# A helical minibinder against single-stranded DNA-binding protein 1

An isoleucine on one strand of single-stranded DNA-binding protein 1 offers a binder both kinds of contact at once: a greasy side chain to lean on and a backbone open to hydrogen bonding. Around it lie further strands, loops and the target's long C-terminal tail. The binder has 67 residues, in two helices joined by a loop.

Target sequence: MINNVVLIGRLTKDVELRYTPSQVACAQFTLAVNRNFKNQDGQKEADFINCVIWRKSAENLSNWAKKGQLIAITGRIQTRNYENQQGQRVYVTEVVAESFQILEKRDNTANTSSLADSMPDYGPEPDLPF

Starting binder: GPTEEELREMFFGRIQEMMLRLYRQHRRRYPPDDDGFEPRIQRLATRHFLRARRRFERFLARRAAAQ

All structures and binding effects here are computed predictions, and none is an experimental finding. Each trial makes one replacement in the parent, the best design so far, and only improvements are carried forward.

## The target's strands and their backbone

The first trial is Q42W, on the binder's second helix. Gln42 lies against target Leu7 and that isoleucine, Ile8, and hydrogen bonds to the backbone of Val6 and Ile8. Swap in tryptophan and the binder is predicted to end up weaker. The model can no longer place it reliably, probably because a bulky indole cannot reproduce an amide that both donates and accepts hydrogen bonds.

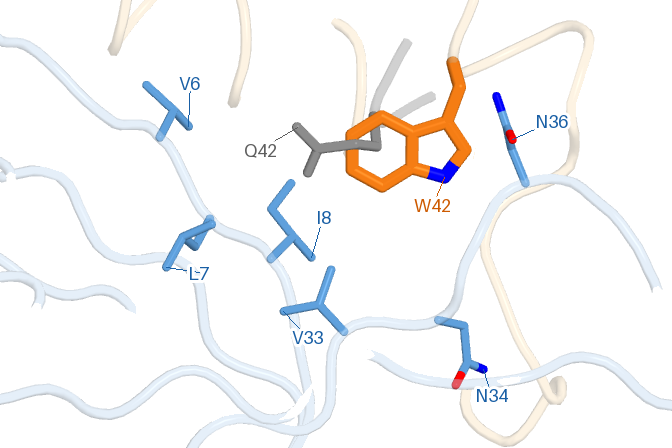
Q42W, with the old side chain gray, the new one orange and target residues, including Val6, Leu7 and Ile8, blue. In every panel, a dashed line is a polar contact in that particular model; the text counts only contacts that most of the models share.

Q16L changes a similar glutamine on the first helix. Gln16 hydrogen bonds to the backbone of target Phe100 and rests against Phe100 and Gln101. The computed outcome for engagement of the target is a loss. No dependable binding geometry emerges, and the likely cause is that leucine has nothing to offer a polar backbone.

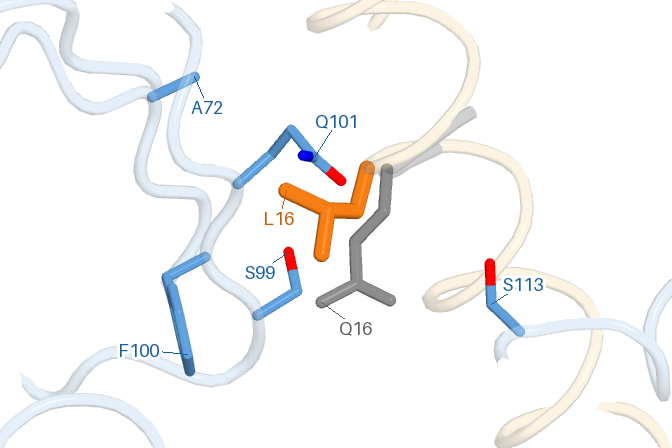
Q16L laid onto the parent's pose, near target Ser99, Phe100 and Gln101.

I41L moves a side-chain branch on the second helix, where Ile41 leans on target Ile8. Applied to this parent, it yields a far tighter predicted binder and is carried forward. Leu41 touches the same Ile8, but the binder shifts on the target. Leucine suits a helix better and may allow a more comfortable seating, though the contact alone does not explain so large a gain.

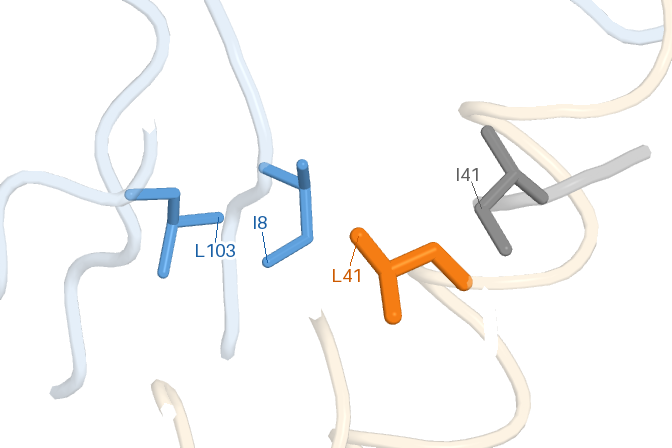
I41L beside target Ile8 and Leu103.

## The flanks of the site and the target's tail

Q25R adds a positive charge late in the first helix, where Gln25 has no lasting contact with the target. The model expects binding to hold, so the I41L design remains the parent. Arginine finds no regular partner either, which presumably is why the charge makes so little difference.

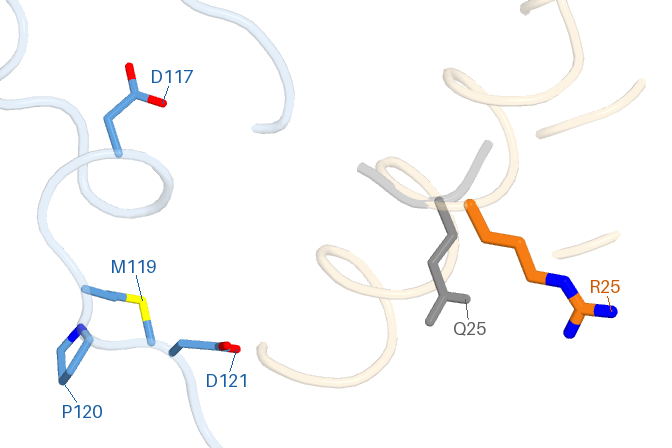
Q25R with target Asp117, Met119 and Asp121.

L20Q puts an amide on the first helix where Leu20 rests against target Gln101. Swap it in and the design is expected to bind much like the parent. Gln20 only grazes target Gln101, Ile102 and Leu103, while Asp35 in the binder's loop picks up target Lys38. The position apparently need not be hydrophobic.

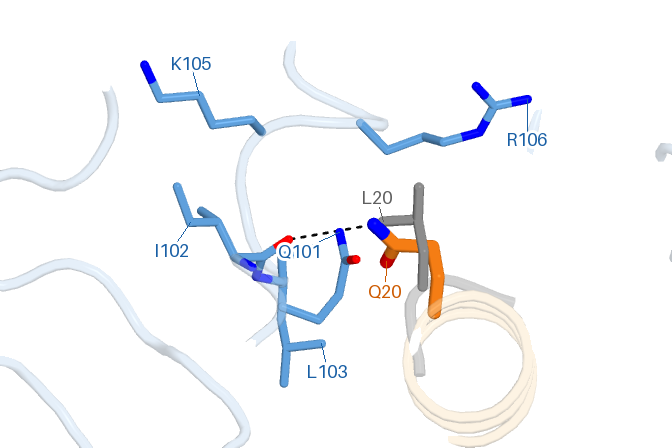
L20Q beside target Gln101, Ile102 and Leu103.

F56H alters a ring toward the end of the second helix, where Phe56 meets the target's terminal Phe130. The predicted outcome is essentially no change. The binder shifts, and His56 lies against target Tyr122 and hydrogen bonds to it. Binder Arg8 takes over from binder Arg53 in pairing with target Glu98, and binder Met10 reaches target Leu115 and Ala116, while binder Phe11 and Arg14 let go of target Phe130 and Leu128, respectively. The gains and losses seem to cancel.

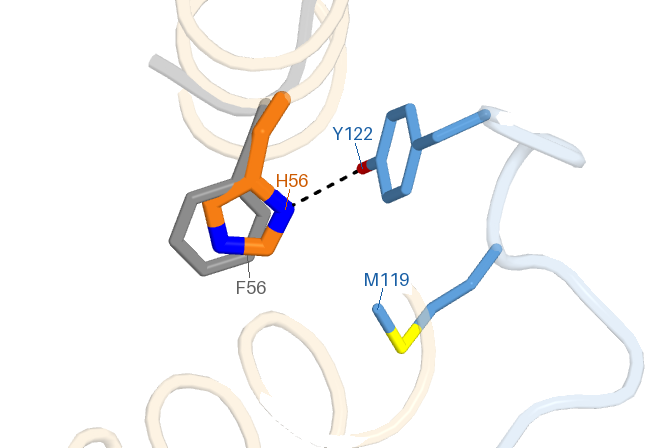
F56H, with the parent laid onto the new pose, near target Met119 and Tyr122.

L20G removes the side chain with which binder Leu20 touches target Gln101. This replacement yields a far looser binder in the model. Gly20 scarcely reaches target Gln101 and Leu103, and new contacts from binder Arg14 to target Phe130, including a hydrogen bond to its backbone, do not compensate. Since glutamine is tolerated, the cost probably comes from lost bulk, glycine's tendency to loosen a helix, or both.

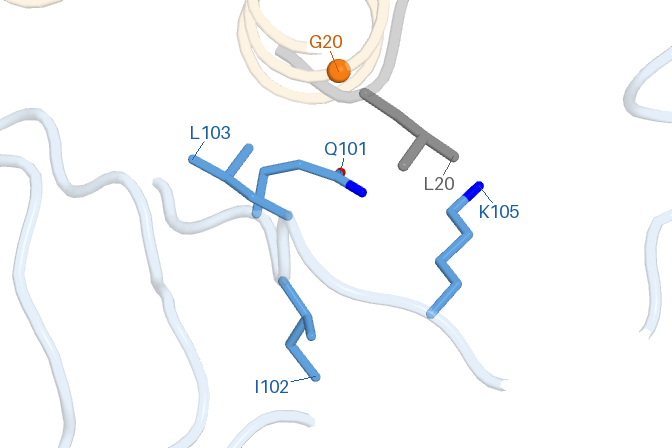
L20G beside target Gln101, Ile102 and Leu103.

## Across the face of the sheet

R53L takes a charge off the second helix. In the parent, Arg53 hydrogen bonds to target Asn4 and forms a salt bridge with target Glu98. For this replacement, the model expects binding to fall sharply. The binder's placement becomes uncertain, plausibly because leucine can make neither polar interaction.

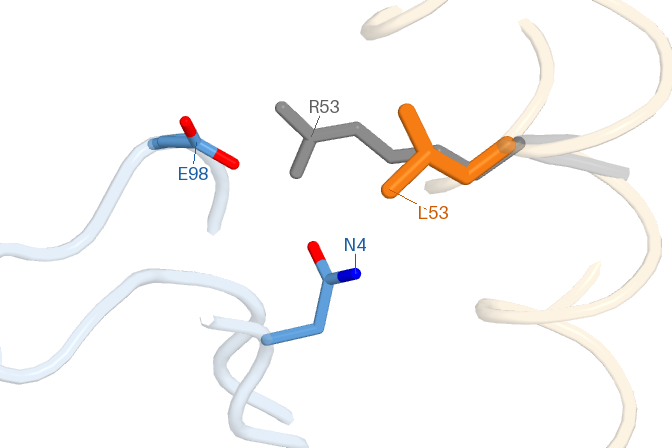
R53L laid onto the parent's pose, near target Asn4 and Glu98.

Q25K tries another positive side chain in place of binder Gln25, which holds no steady contact. Swap in lysine and predicted binding ends up level with the parent's. Like arginine, it has no consistent partner, suggesting that this position lies outside the working interface.

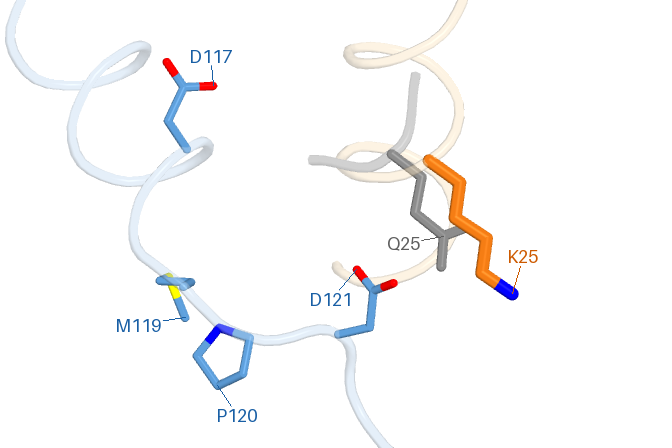
Q25K with target Asp117, Met119 and Asp121.

Y23L replaces the first-helix tyrosine that lies across target Leu70 and Leu103. The modelled outcome for engagement is a large loss, and the variant has no well-defined place on the target. Leucine is hydrophobic too, so this patch seems to need the reach and broad face of the ring.

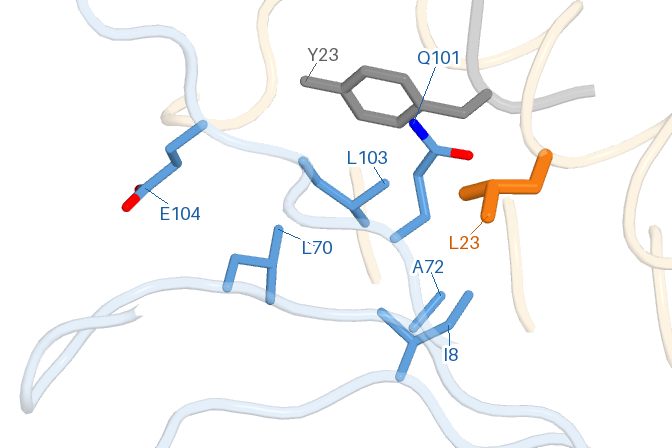
Y23L near target Leu70, Leu103 and Glu104.

Q16L now returns in the parent carrying Leu41, where binder Gln16 still hydrogen bonds to the backbone of target Phe100 and touches Gln101. Applied here, it yields a much looser predicted binder. Again the model cannot settle on a complex, which suggests that the backbone hydrogen bond matters in either seating.

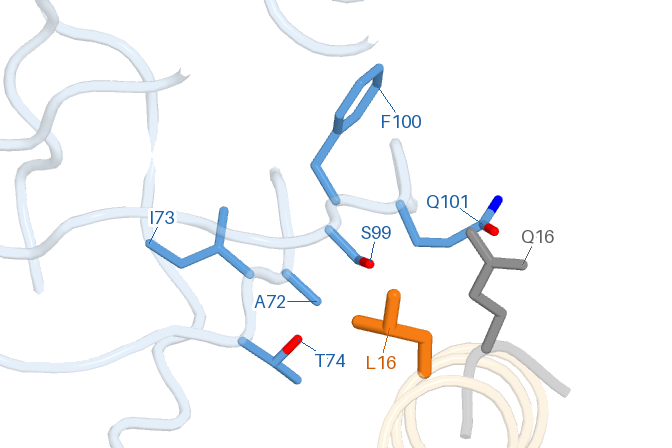
Q16L among target Ala72, Ser99, Phe100 and Gln101.

T46I enlarges a second-helix threonine that only brushes target Val6. The model expects binding to fall steeply and gives no trustworthy arrangement of the pair. So light a contact does not explain the result, although the larger isoleucine may lack room between helix and sheet.

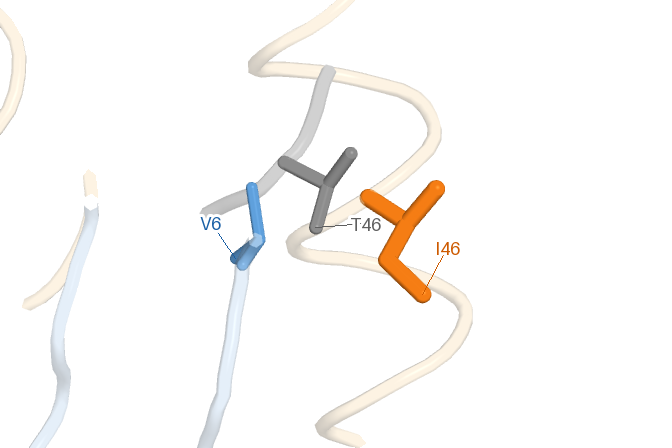
T46I beside target Val6.

F49G, a turn farther along, strips away the ring that covers target Asn4, Val6 and Thr74. Swap in glycine and the design ends up a stronger binder by prediction, becoming the new parent. Gly49 merely skims target Asn4 and Val6. Elsewhere, binder Arg14 gains a salt bridge to target Glu125, binder Asp35 meets target Lys38, and binder Met19 leaves target Gln101. Perhaps the ring, for all its contacts, keeps the rest of the binder from settling.

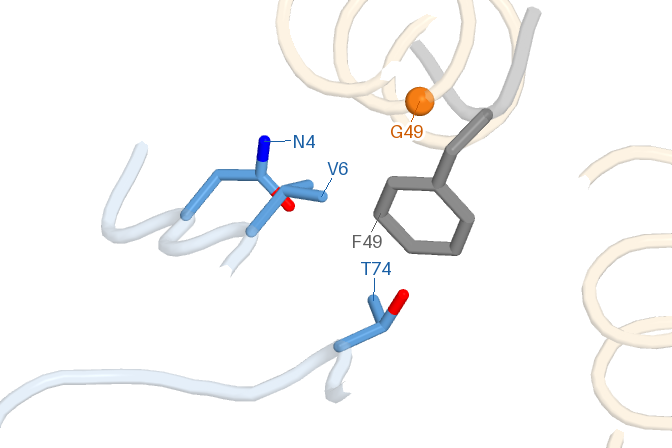
F49G over target Asn4, Val6 and Thr74.

A45L adds bulk to the same helical face, where Ala45 sits against target Ile8. The predicted outcome is a heavy loss. The binder moves, leaving Leu45 only glancing contact with target Val6, Ile8 and Ala72. Binder Gln16 loses target Gln101, binder Met19 loses target Ala72, and binder Phe12 trades packing against target Ser99 for a backbone hydrogen bond. New contacts, from binder Ile15 to target Ser99 and a salt bridge from binder Glu5 to target Arg55, do not make up the difference. Leucine probably overfills a space suited to a methyl group.

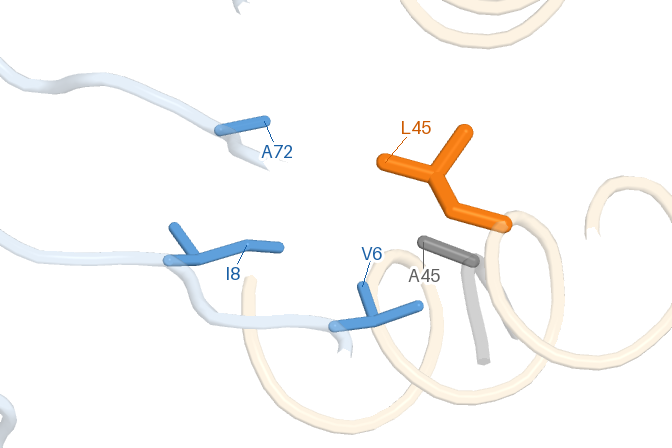
A45L near target Val6, Ile8 and Ala72.

Q42L puts a hydrophobe of roughly glutamine's size where binder Gln42 touches target Leu7 and Ile8 and bonds to the backbone of Val6 and Ile8. In this parent it yields a far looser computed binder, with no convincing bound position. With both leucine and tryptophan disfavored, the missing amide is a likelier explanation than size alone.

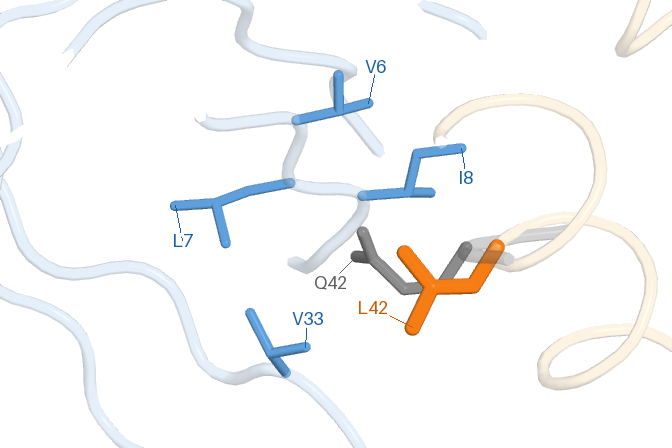
Q42L beside target Val6, Leu7, Ile8 and Val33.

## The first helix between sheet and tail

F12N exchanges a ring for a small amide where binder Phe12 rests on target Glu98 and Ser99. The model expects binding to hold, and the parent keeps its phenylalanine. Asn12 still touches Ser99 and hydrogen bonds to the backbone of Glu98, while binder Arg14 loses its salt bridge to target Glu125. On this polar surface, a hydrogen bond may be a fair trade for the ring.

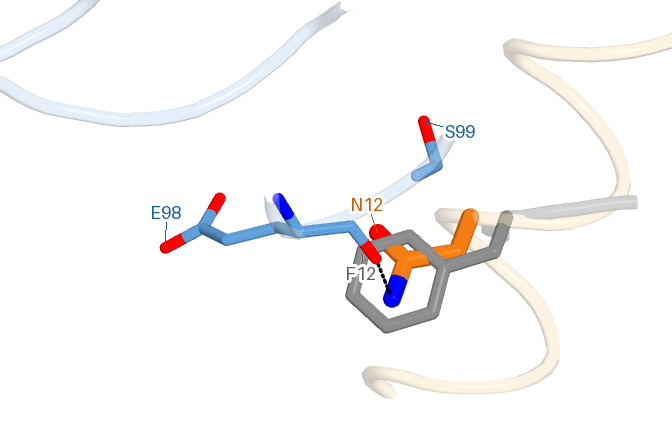
F12N beside target Glu98 and Ser99.

E17R reverses a charge on the first helix, where Glu17 sits close to the likewise negative target Glu125. Swap in arginine and the binder is predicted to end up stronger, so the replacement is kept. Arg17 lies along target Tyr122 and Glu125 and hydrogen bonds to the backbone of Gly123, and binder Met10 gains target Phe130. Relief of repulsion and the added hold on the acidic tail probably both contribute.

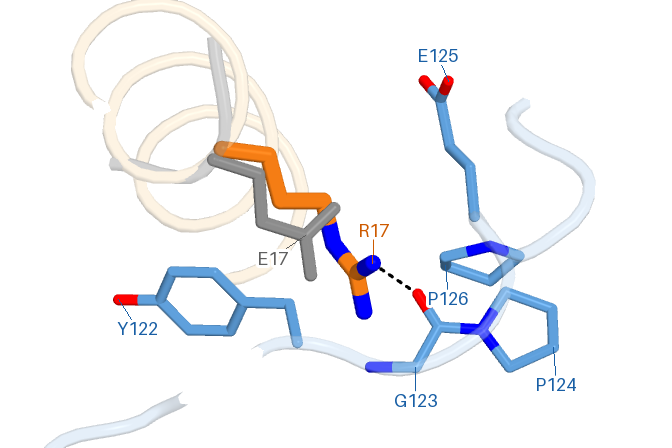
E17R alongside target Tyr122, Gly123 and Glu125.

## The whole interface

The best design carries I41L, F49G and E17R, and its predicted binding is far better than that of the starting binder.

Its sequence: GPTEEELREMFFGRIQRMMLRLYRQHRRRYPPDDDGFEPRLQRLATRHGLRARRRFERFLARRAAAQ

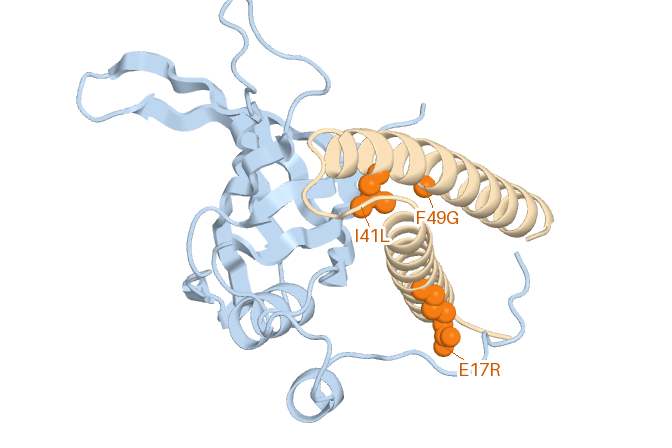
The final complex, with the target pale blue, the binder pale orange and the side chains that differ from the start as orange spheres.

The predictions favor a binder that hydrogen bonds to the backbone of the target's strands, with glutamine at position 42 for target Val6 and Ile8 and at 16 for target Phe100. They also favor arginine at 53, facing target Asn4 and Glu98. Every hydrophobic replacement tried at these positions lowers predicted binding.

Across the sheet, fit appears to count for more than bulk. The preferred binder residues are leucine at 41 and alanine at 45 against target Ile8, threonine over isoleucine at 46, and glycine over phenylalanine at 49. Trimming is not favored everywhere, however. Position 23 does better with tyrosine than leucine across target Leu70 and Leu103, and position 20 accepts leucine or glutamine but not glycine.

Toward the acidic tail, the predictions prefer arginine to glutamate at binder position 17, while positions 12, 25 and 56 tolerate the alternatives tried. The things to avoid, by these predictions, are giving up the polar anchors, crowding the second helix against the sheet, and setting a negative charge beside target Glu125.